# Side-chain changes in a minibinder against PRTRC system protein C

A helix uses most of its backbone hydrogen-bonding groups internally, so it must recognize a surface of strands and loops mainly through its side chains. That was the problem posed by this site on PRTRC system protein C from Methylophaga, where nonpolar patches, charges and exposed backbone lay close together. The binding effects described here, like the structures, were computed rather than measured and may be mistaken.

Target sequence: MSKIKTLTCIFRSGSVQMPDPDPSMKPEQVKELYSANHQHLANAVVEGPSTQGDYMVYEFVPAPVKTKG

Starting minibinder, 93 residues: SAALIRSIRTVLNAIDWIVESARAHREVARLTRDLDAAGGSIRLLIRVLRGIRRLIRAAYRAETRASDRRVLQDVGERVESWIEDLEEELRAQ

The predicted pose of the binder on its target:
Amino acid sequence: MSKIKTLTCIFRSGSVQMPDPDPSMKPEQVKELYSANHQHLANAVVEGPSTQGDYMVYEFVPAPVKTKG
Amino acid sequence: SAALIRSIRTVLNAIDWIVESARAHREVARLTRDLDAAGGSIRLLIRVLRGIRRLIRAAYRAETRASDRRVLQDVGERVESWIEDLEEELRAQ
Repeated sequence: MSKIKTLTCIFRSGSVQMPDPDPSMKPEQVKELYSANHQHLANAVVEGPSTQGDYMVYEFVPAPVKTKG
Repeated sequence: SAALIRSIRTVLNAIDWIVESARAHREVARLTRDLDAAGGSIRLLIRVLRGIRRLIRAAYRAETRASDRRVLQDVGERVESWIEDLEEELRAQ
């Protein structure tokens, strides 16, 4: 009998890995949810997805900060 | 199974994030509703997966970013594997 391999969604910010809180939520909604306890995420952008083994990974990365010069 | 259903939704969410056209987004929404309606029915899940496979193929042809094309290829292979596994399970009934 076949063993069906599954795929798990996770979110990452730097070295911090966060679980998928609700598969019906879009990645932007997940970022907004986690920004309540991770203030730097308020200005982050969503990058990805990427597949890493049995994981589907989205990264929350800092938005570029520009200095006029 | 619940794990497979979650995995299929994970694939649908990834496709939705990658695609840019309103038509593709509407197709993701339709397939998501079909997934919810399938429950645990093997026959209905296969039908949904075949629709996702078609959407992946169309998205792959339209997409130019290498990272997005890599993801579409990877999820396409996974969807094909799931279809084959479910078809085998259906024949065993």

The binder presented helices 1 and 4 to the target. On helix 1, Ser7, Thr10 and Ala14 faced a patch including target Leu7, Cys9 and Met56, while Trp17 lay among target Pro27, Glu28, Val46, Pro49 and Tyr58. Helix 4 ran from Val71, beside target Pro49, to Trp82 and Asp85, beside target Ile4.

Each variant was built on and compared with the template, meaning the best design up to that point.

## Thr10Glu

The Thr10Glu variant's affinity was estimated to be far lower than the template's. In helix 1, threonine had packed against target Leu7, Cys9 and Met56. Glutamate kept Cys9 and reached Pro23, but left the other two and came near target Asp20. Lost nonpolar packing and repulsion between carboxylates probably both contributed.

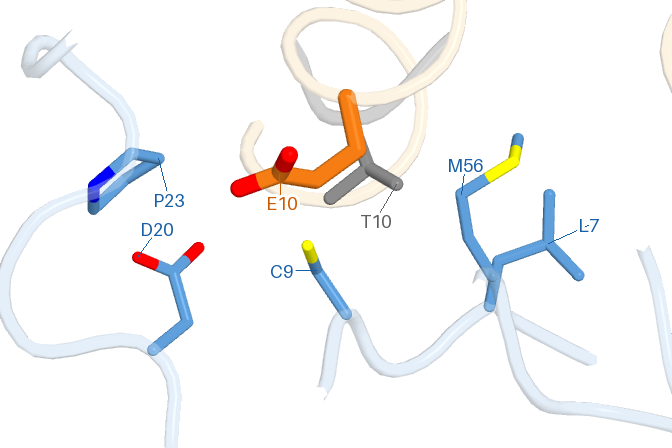
Thr10Glu near target Leu7, Cys9, Asp20, Pro23 and Met56, with the old side chain gray, the new one orange and target residues blue. In every panel, a dashed line is a polar contact in that particular model; only those that persist from model to model count as bonds in the text.

## Ser7Ile

Ser7Ile was expected to weaken the complex greatly. This helix 1 serine had touched target Thr6 and Leu7 and hydrogen-bonded to the Leu7 backbone. Isoleucine, which has no hydroxyl, kept only Thr6, and binder Trp82 also lost target Leu7. The position appeared to need a small side chain able to pair with backbone.

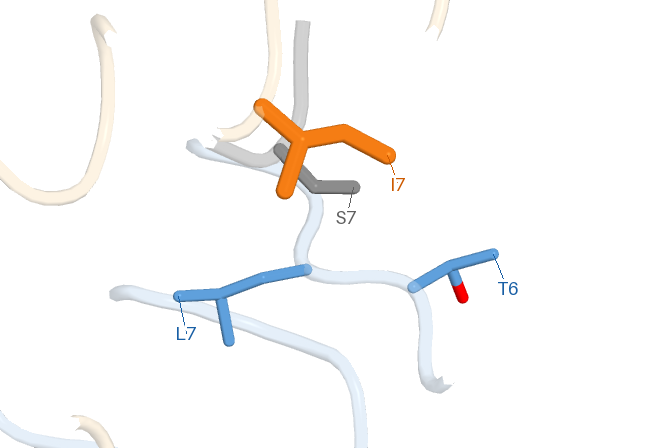
Ser7Ile beside target Thr6 and Leu7.

## Ala14Thr

Ala14Thr left the binder's predicted hold looser. Threonine still packed against target Pro49 and Met56, but the hydrogen bond from this position's backbone to target Tyr58 disappeared. One turn along helix 1, Trp17 lost target Pro49 and its bond to the Gly48 backbone. A branched side chain may have been too large for the space.

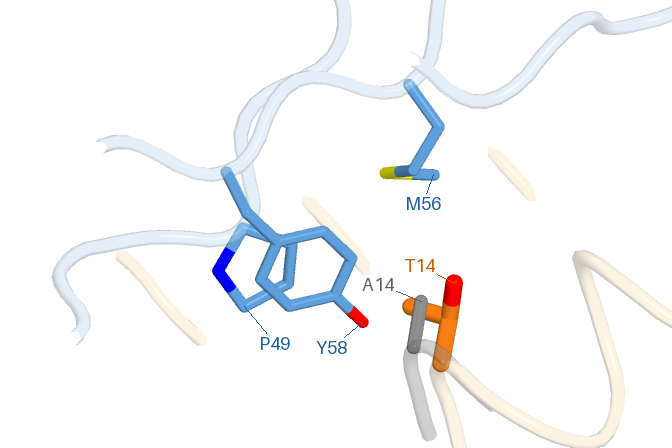
Ala14Thr among target Pro49, Met56 and Tyr58.

## Thr10Ile + Arg78Phe

Our model estimated that Thr10Ile + Arg78Phe did not appreciably change binding. Isoleucine kept threonine's partners and added target Thr8. On helix 4, phenylalanine packed against target Lys5 and Leu7, giving up arginine's salt bridge to Asp54 and hydrogen bond to the Thr6 backbone. This variant alone could not distinguish two neutral changes from two that cancelled, and neither was kept.

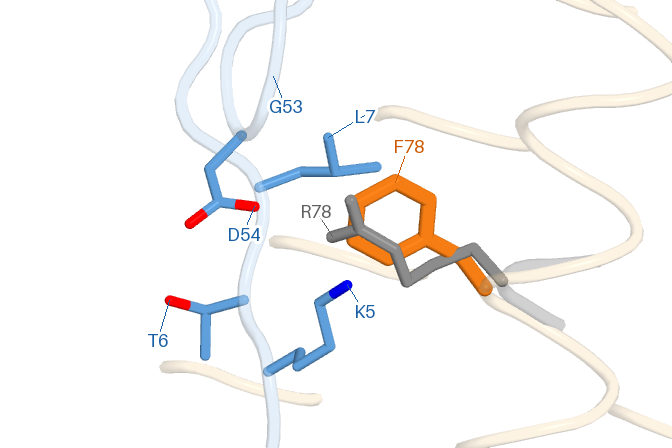
Arg78Phe near target Lys5, Thr6, Leu7, Gly53 and Asp54.

## Glu88Gln

In silico, Glu88Gln left affinity about the same. Neither side chain made a lasting target contact from this helix 4 position, so removing the charge presumably had little to act on. The template was retained.

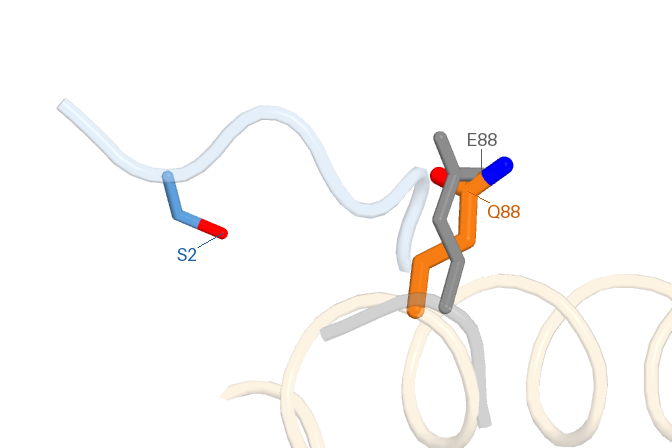
Glu88Gln with target Ser2.

## Asp68Tyr

With Asp68Tyr, recognition of the target was predicted to improve. Aspartate, on helix 4, had made no stable contact, whereas tyrosine hydrogen-bonded to the backbone of target Gly48. Its length probably brought a polar group within reach of that glycine, which has no side chain to shield it. Binder Arg78 also gained a bond to the target Gly53 backbone, while Ala14 lost its bond to target Tyr58. This variant became the template.

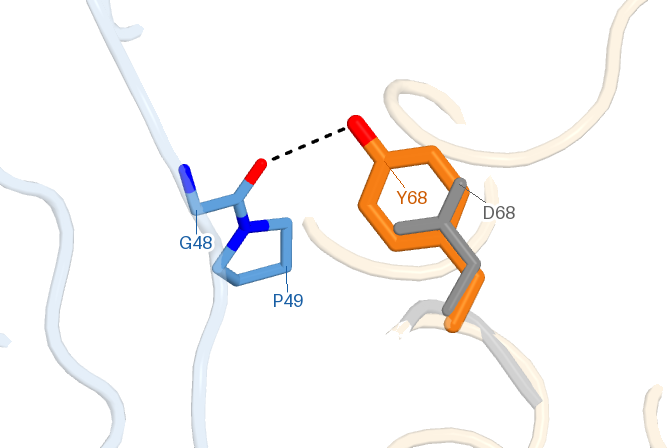
Asp68Tyr beside target Gly48 and Pro49.

## Ser81Glu + Glu89Leu

The affinity of Ser81Glu + Glu89Leu was estimated to be higher than the template's. On helix 4, position 81 made no persistent contact before or after, while Leu89 packed against target Met1, which glutamate had not engaged. Elsewhere, Thr10 gained packing on target Leu7, Ala14 lost target Pro49, and Arg78 lost its bond to target Gly53. Leucine against methionine is a reasonable nonpolar pairing, but the gain could not be assigned to either change. Both entered the template.

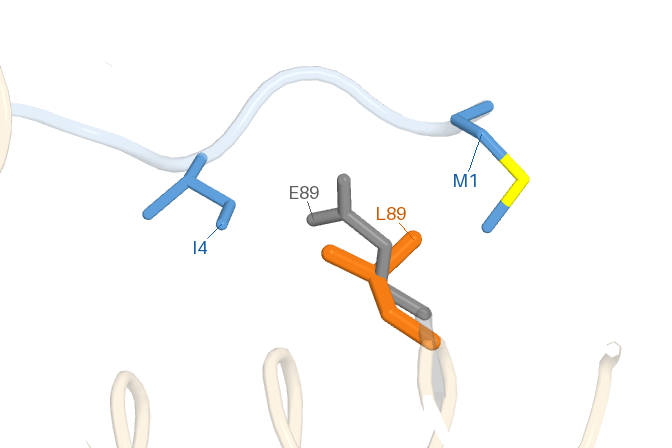
Glu89Leu near target Met1 and Ile4.

## Thr10Ile

Thr10Ile on its own was expected to weaken the complex. Isoleucine again kept target Leu7, Cys9 and Met56 and added Thr8, and binder Arg78 gained packing on target Leu7. These contacts did not explain the decline. Together with the glutamate result, it suggested that threonine's compact, partly polar side chain suited the site.

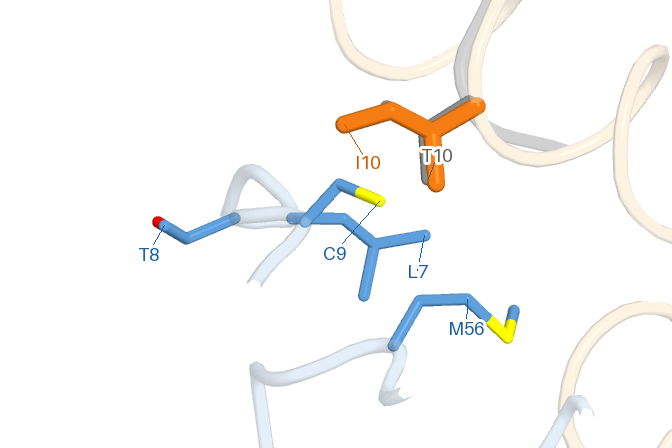
Thr10Ile among target Leu7, Thr8, Cys9 and Met56.

## Glu27Arg

Glu27Arg left the modelled hold on the target essentially as it was. This helix 2 position lay away from the interface with either side chain, which probably explains why even a charge reversal mattered so little. It was not carried forward.

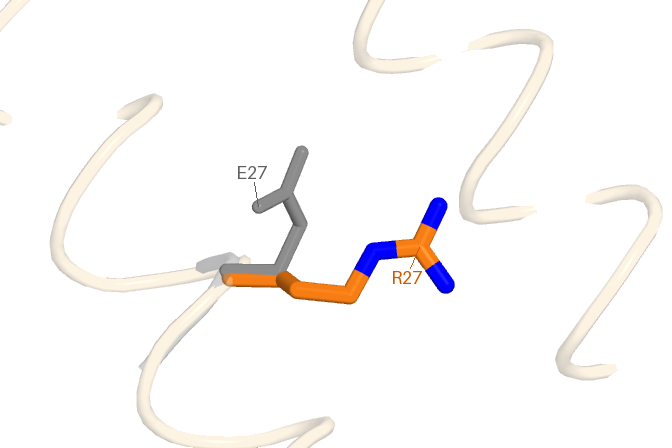
Glu27Arg, with no target residue close enough to be drawn.

## Ser7Leu + Tyr68Arg

Our model estimated that Ser7Leu + Tyr68Arg sharply diminished binding. The new leucine touched target Thr6 and Leu7 but lacked serine's hydrogen bond, and arginine only grazed target Gly48, where tyrosine had been bonded. Binder Leu4 lost target Ile4, and Thr10 and Trp82 lost target Leu7. New hydrogen bonds from binder positions 13, 14 and 78 apparently did not compensate. The damage could not be divided between the changes, although it echoed Ser7Ile.

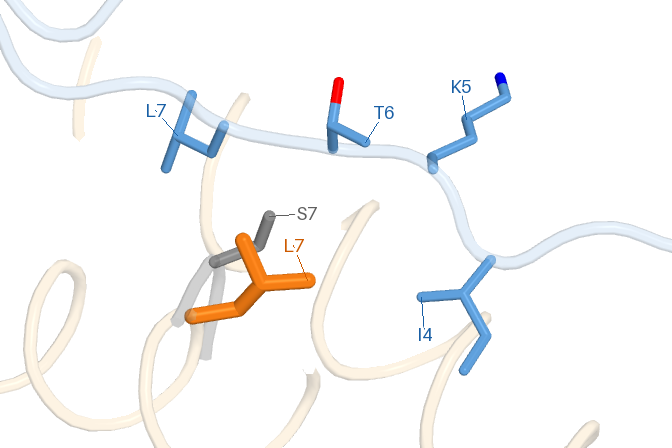
Ser7Leu near target Ile4, Lys5, Thr6 and Leu7.

## Ser7Tyr + Val71Ala

In silico, Ser7Tyr + Val71Ala lowered affinity greatly. No reliable arrangement of the complex emerged, so new contacts could not be read. Tyrosine may have been too bulky for serine's place against the target backbone. Alanine may equally have sacrificed the packing that Val71, on helix 4, had made with target Pro49, Ser50 and Met56.

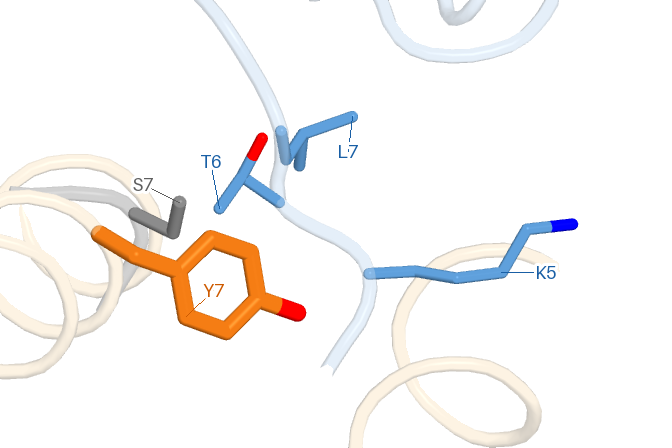
Ser7Tyr laid onto the template's pose, beside target Lys5, Thr6 and Leu7.

## Ala14Trp

With Ala14Trp, recognition was predicted to deteriorate severely. Alanine had touched only target Met56 in this template, and tryptophan added Pro49 and Tyr58. However, binder Thr10 lost target Leu7 and Met56, while Trp17 exchanged its hydrogen bond to target Gly48 for packing on Glu47 and Gly48. As with threonine here, extra bulk seemed to displace the neighbors, outweighing any added contact.

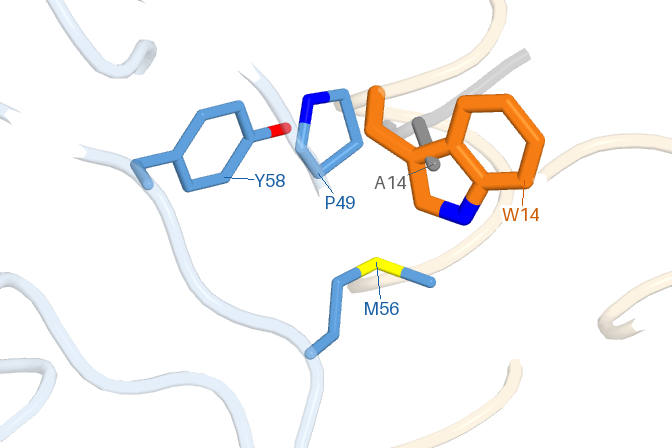
Ala14Trp among target Pro49, Met56 and Tyr58.

## Asn13His

The Asn13His variant's affinity was estimated to be lower than the template's. From helix 1, asparagine had hydrogen-bonded to the backbone of target Pro23. Histidine instead rested against target Ser24 and Lys26, and binder Trp82 lost target Ile4, although Ala14 regained Pro49. The ring may have been poorly shaped to reach the loop's backbone.

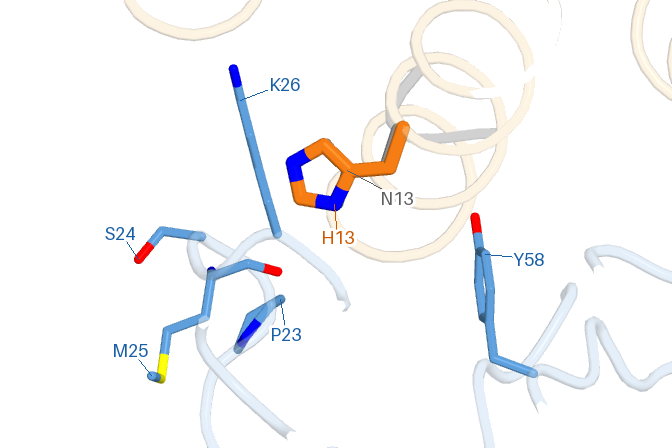
Asn13His near target Pro23, Ser24, Met25, Lys26 and Tyr58.

## Ala3Thr

Ala3Thr was expected to leave the complex about as stable as before. Near the start of helix 1, alanine had only brushed target Thr6, and threonine packed against it. This small peripheral contact seemed to add little, and the change was not kept.

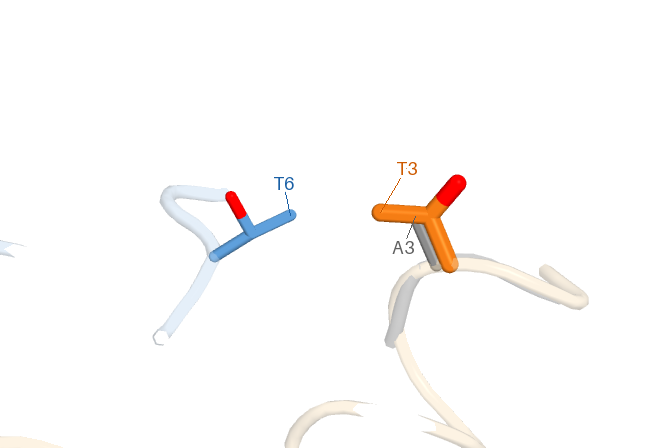
Ala3Thr beside target Thr6.

## Asn13Arg

Asn13Arg left the predicted hold tighter. In place of asparagine's bond to target Pro23, arginine formed a salt bridge with Asp20, hydrogen-bonded to the backbones of Asp22 and Met25, and packed against Pro23 and Pro27. Its long, flexible chain and positive, hydrogen-donating tip probably suited this acidic loop in a way histidine could not. The gain came even though binder Thr10 lost target Leu7 and Cys9, and Trp17 lost Pro49. This variant became the template.

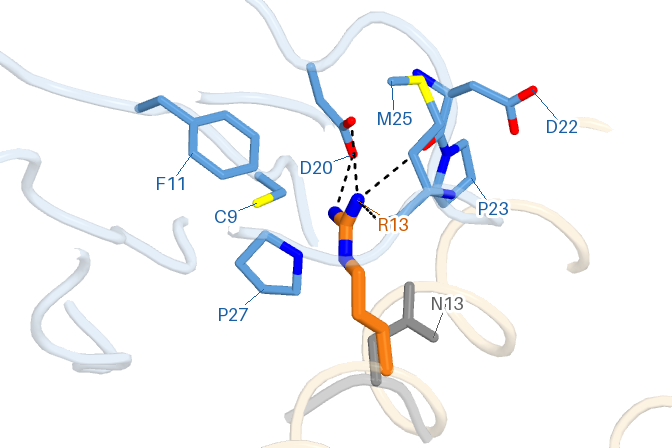
Asn13Arg among target Asp20, Asp22, Pro23, Met25 and Pro27.

## Leu89Lys

Our model estimated that Leu89Lys made little difference to binding. Leucine had packed against target Met1, whereas lysine lay against Ile4, presumably using its hydrocarbon stem. The earlier gain from Ser81Glu + Glu89Leu therefore seemed not to require leucine specifically. Leu89 stayed in the template.

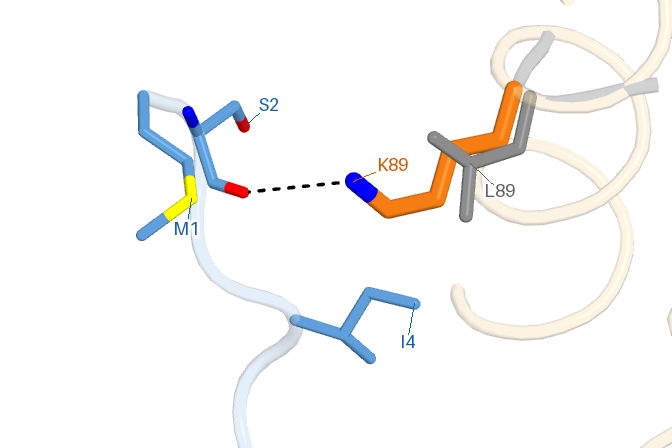
Leu89Lys near target Met1, Ser2 and Ile4.

## Arg78Phe

In silico, Arg78Phe alone did not appreciably alter affinity. Phenylalanine replaced the salt bridge to target Asp54 and the bond to the Thr6 backbone with packing on Lys5, Leu7 and Asp54. Binder Thr10, Trp17 and Val71 also regained target Leu7, Pro49 and Met56, respectively. Packing apparently balanced the lost polar interactions, and arginine was retained.

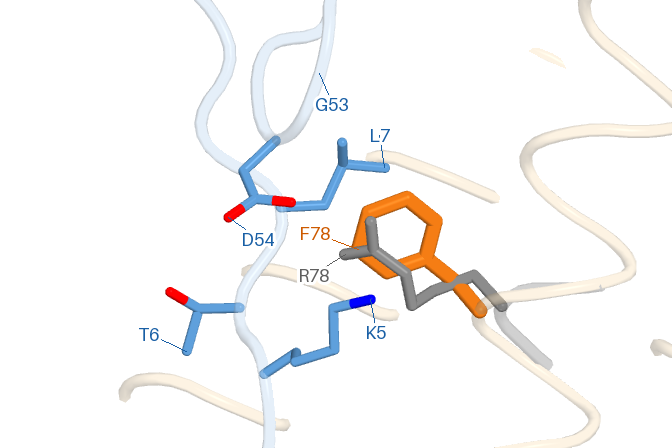
Arg78Phe near target Lys5, Thr6, Leu7, Gly53 and Asp54.

## The resulting design

The best design carried Asn13Arg + Asp68Tyr + Ser81Glu + Glu89Leu. It was predicted to bind far better than the starting design, with a confidently modelled interface.

Final sequence: SAALIRSIRTVLRAIDWIVESARAHREVARLTRDLDAAGGSIRLLIRVLRGIRRLIRAAYRAETRASYRRVLQDVGERVEEWIEDLEELLRAQ

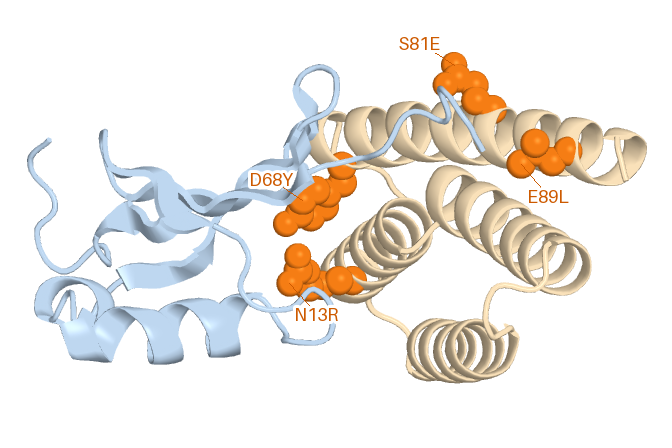
The whole final complex, with the target pale blue, the binder pale orange and side chains differing from the start as orange spheres.

## What the predictions favored at this site

The predictions favored small side chains where helix 1 lay against the target: serine at binder position 7 to bond with the target Leu7 backbone, and threonine at 10 and alanine at 14 against target Met56. Larger residues there were best avoided, including an acid near target Asp20. Added packing at these positions did not mean better predicted binding.

Longer side chains were favored where they reached polar partners: arginine at 13 for target Asp20 and the adjoining loop backbone, and tyrosine at 68 for the target Gly48 backbone. Histidine at 13 was disfavored.

Binder Trp17, Ile18, Val71 and Trp82 supplied nonpolar packing, and Asp74 hydrogen-bonded to target Thr51, although none was changed on its own to test its importance. Position 78 accepted arginine or phenylalanine, and 89 accepted leucine or lysine. Glu81 was kept without its contribution being isolated, and the changes tried at 3, 27 and 88 made little predicted difference.

Overall, the predictions favored keeping the close fit of helix 1 and adding side chains that reach the target's exposed backbone and acidic loop.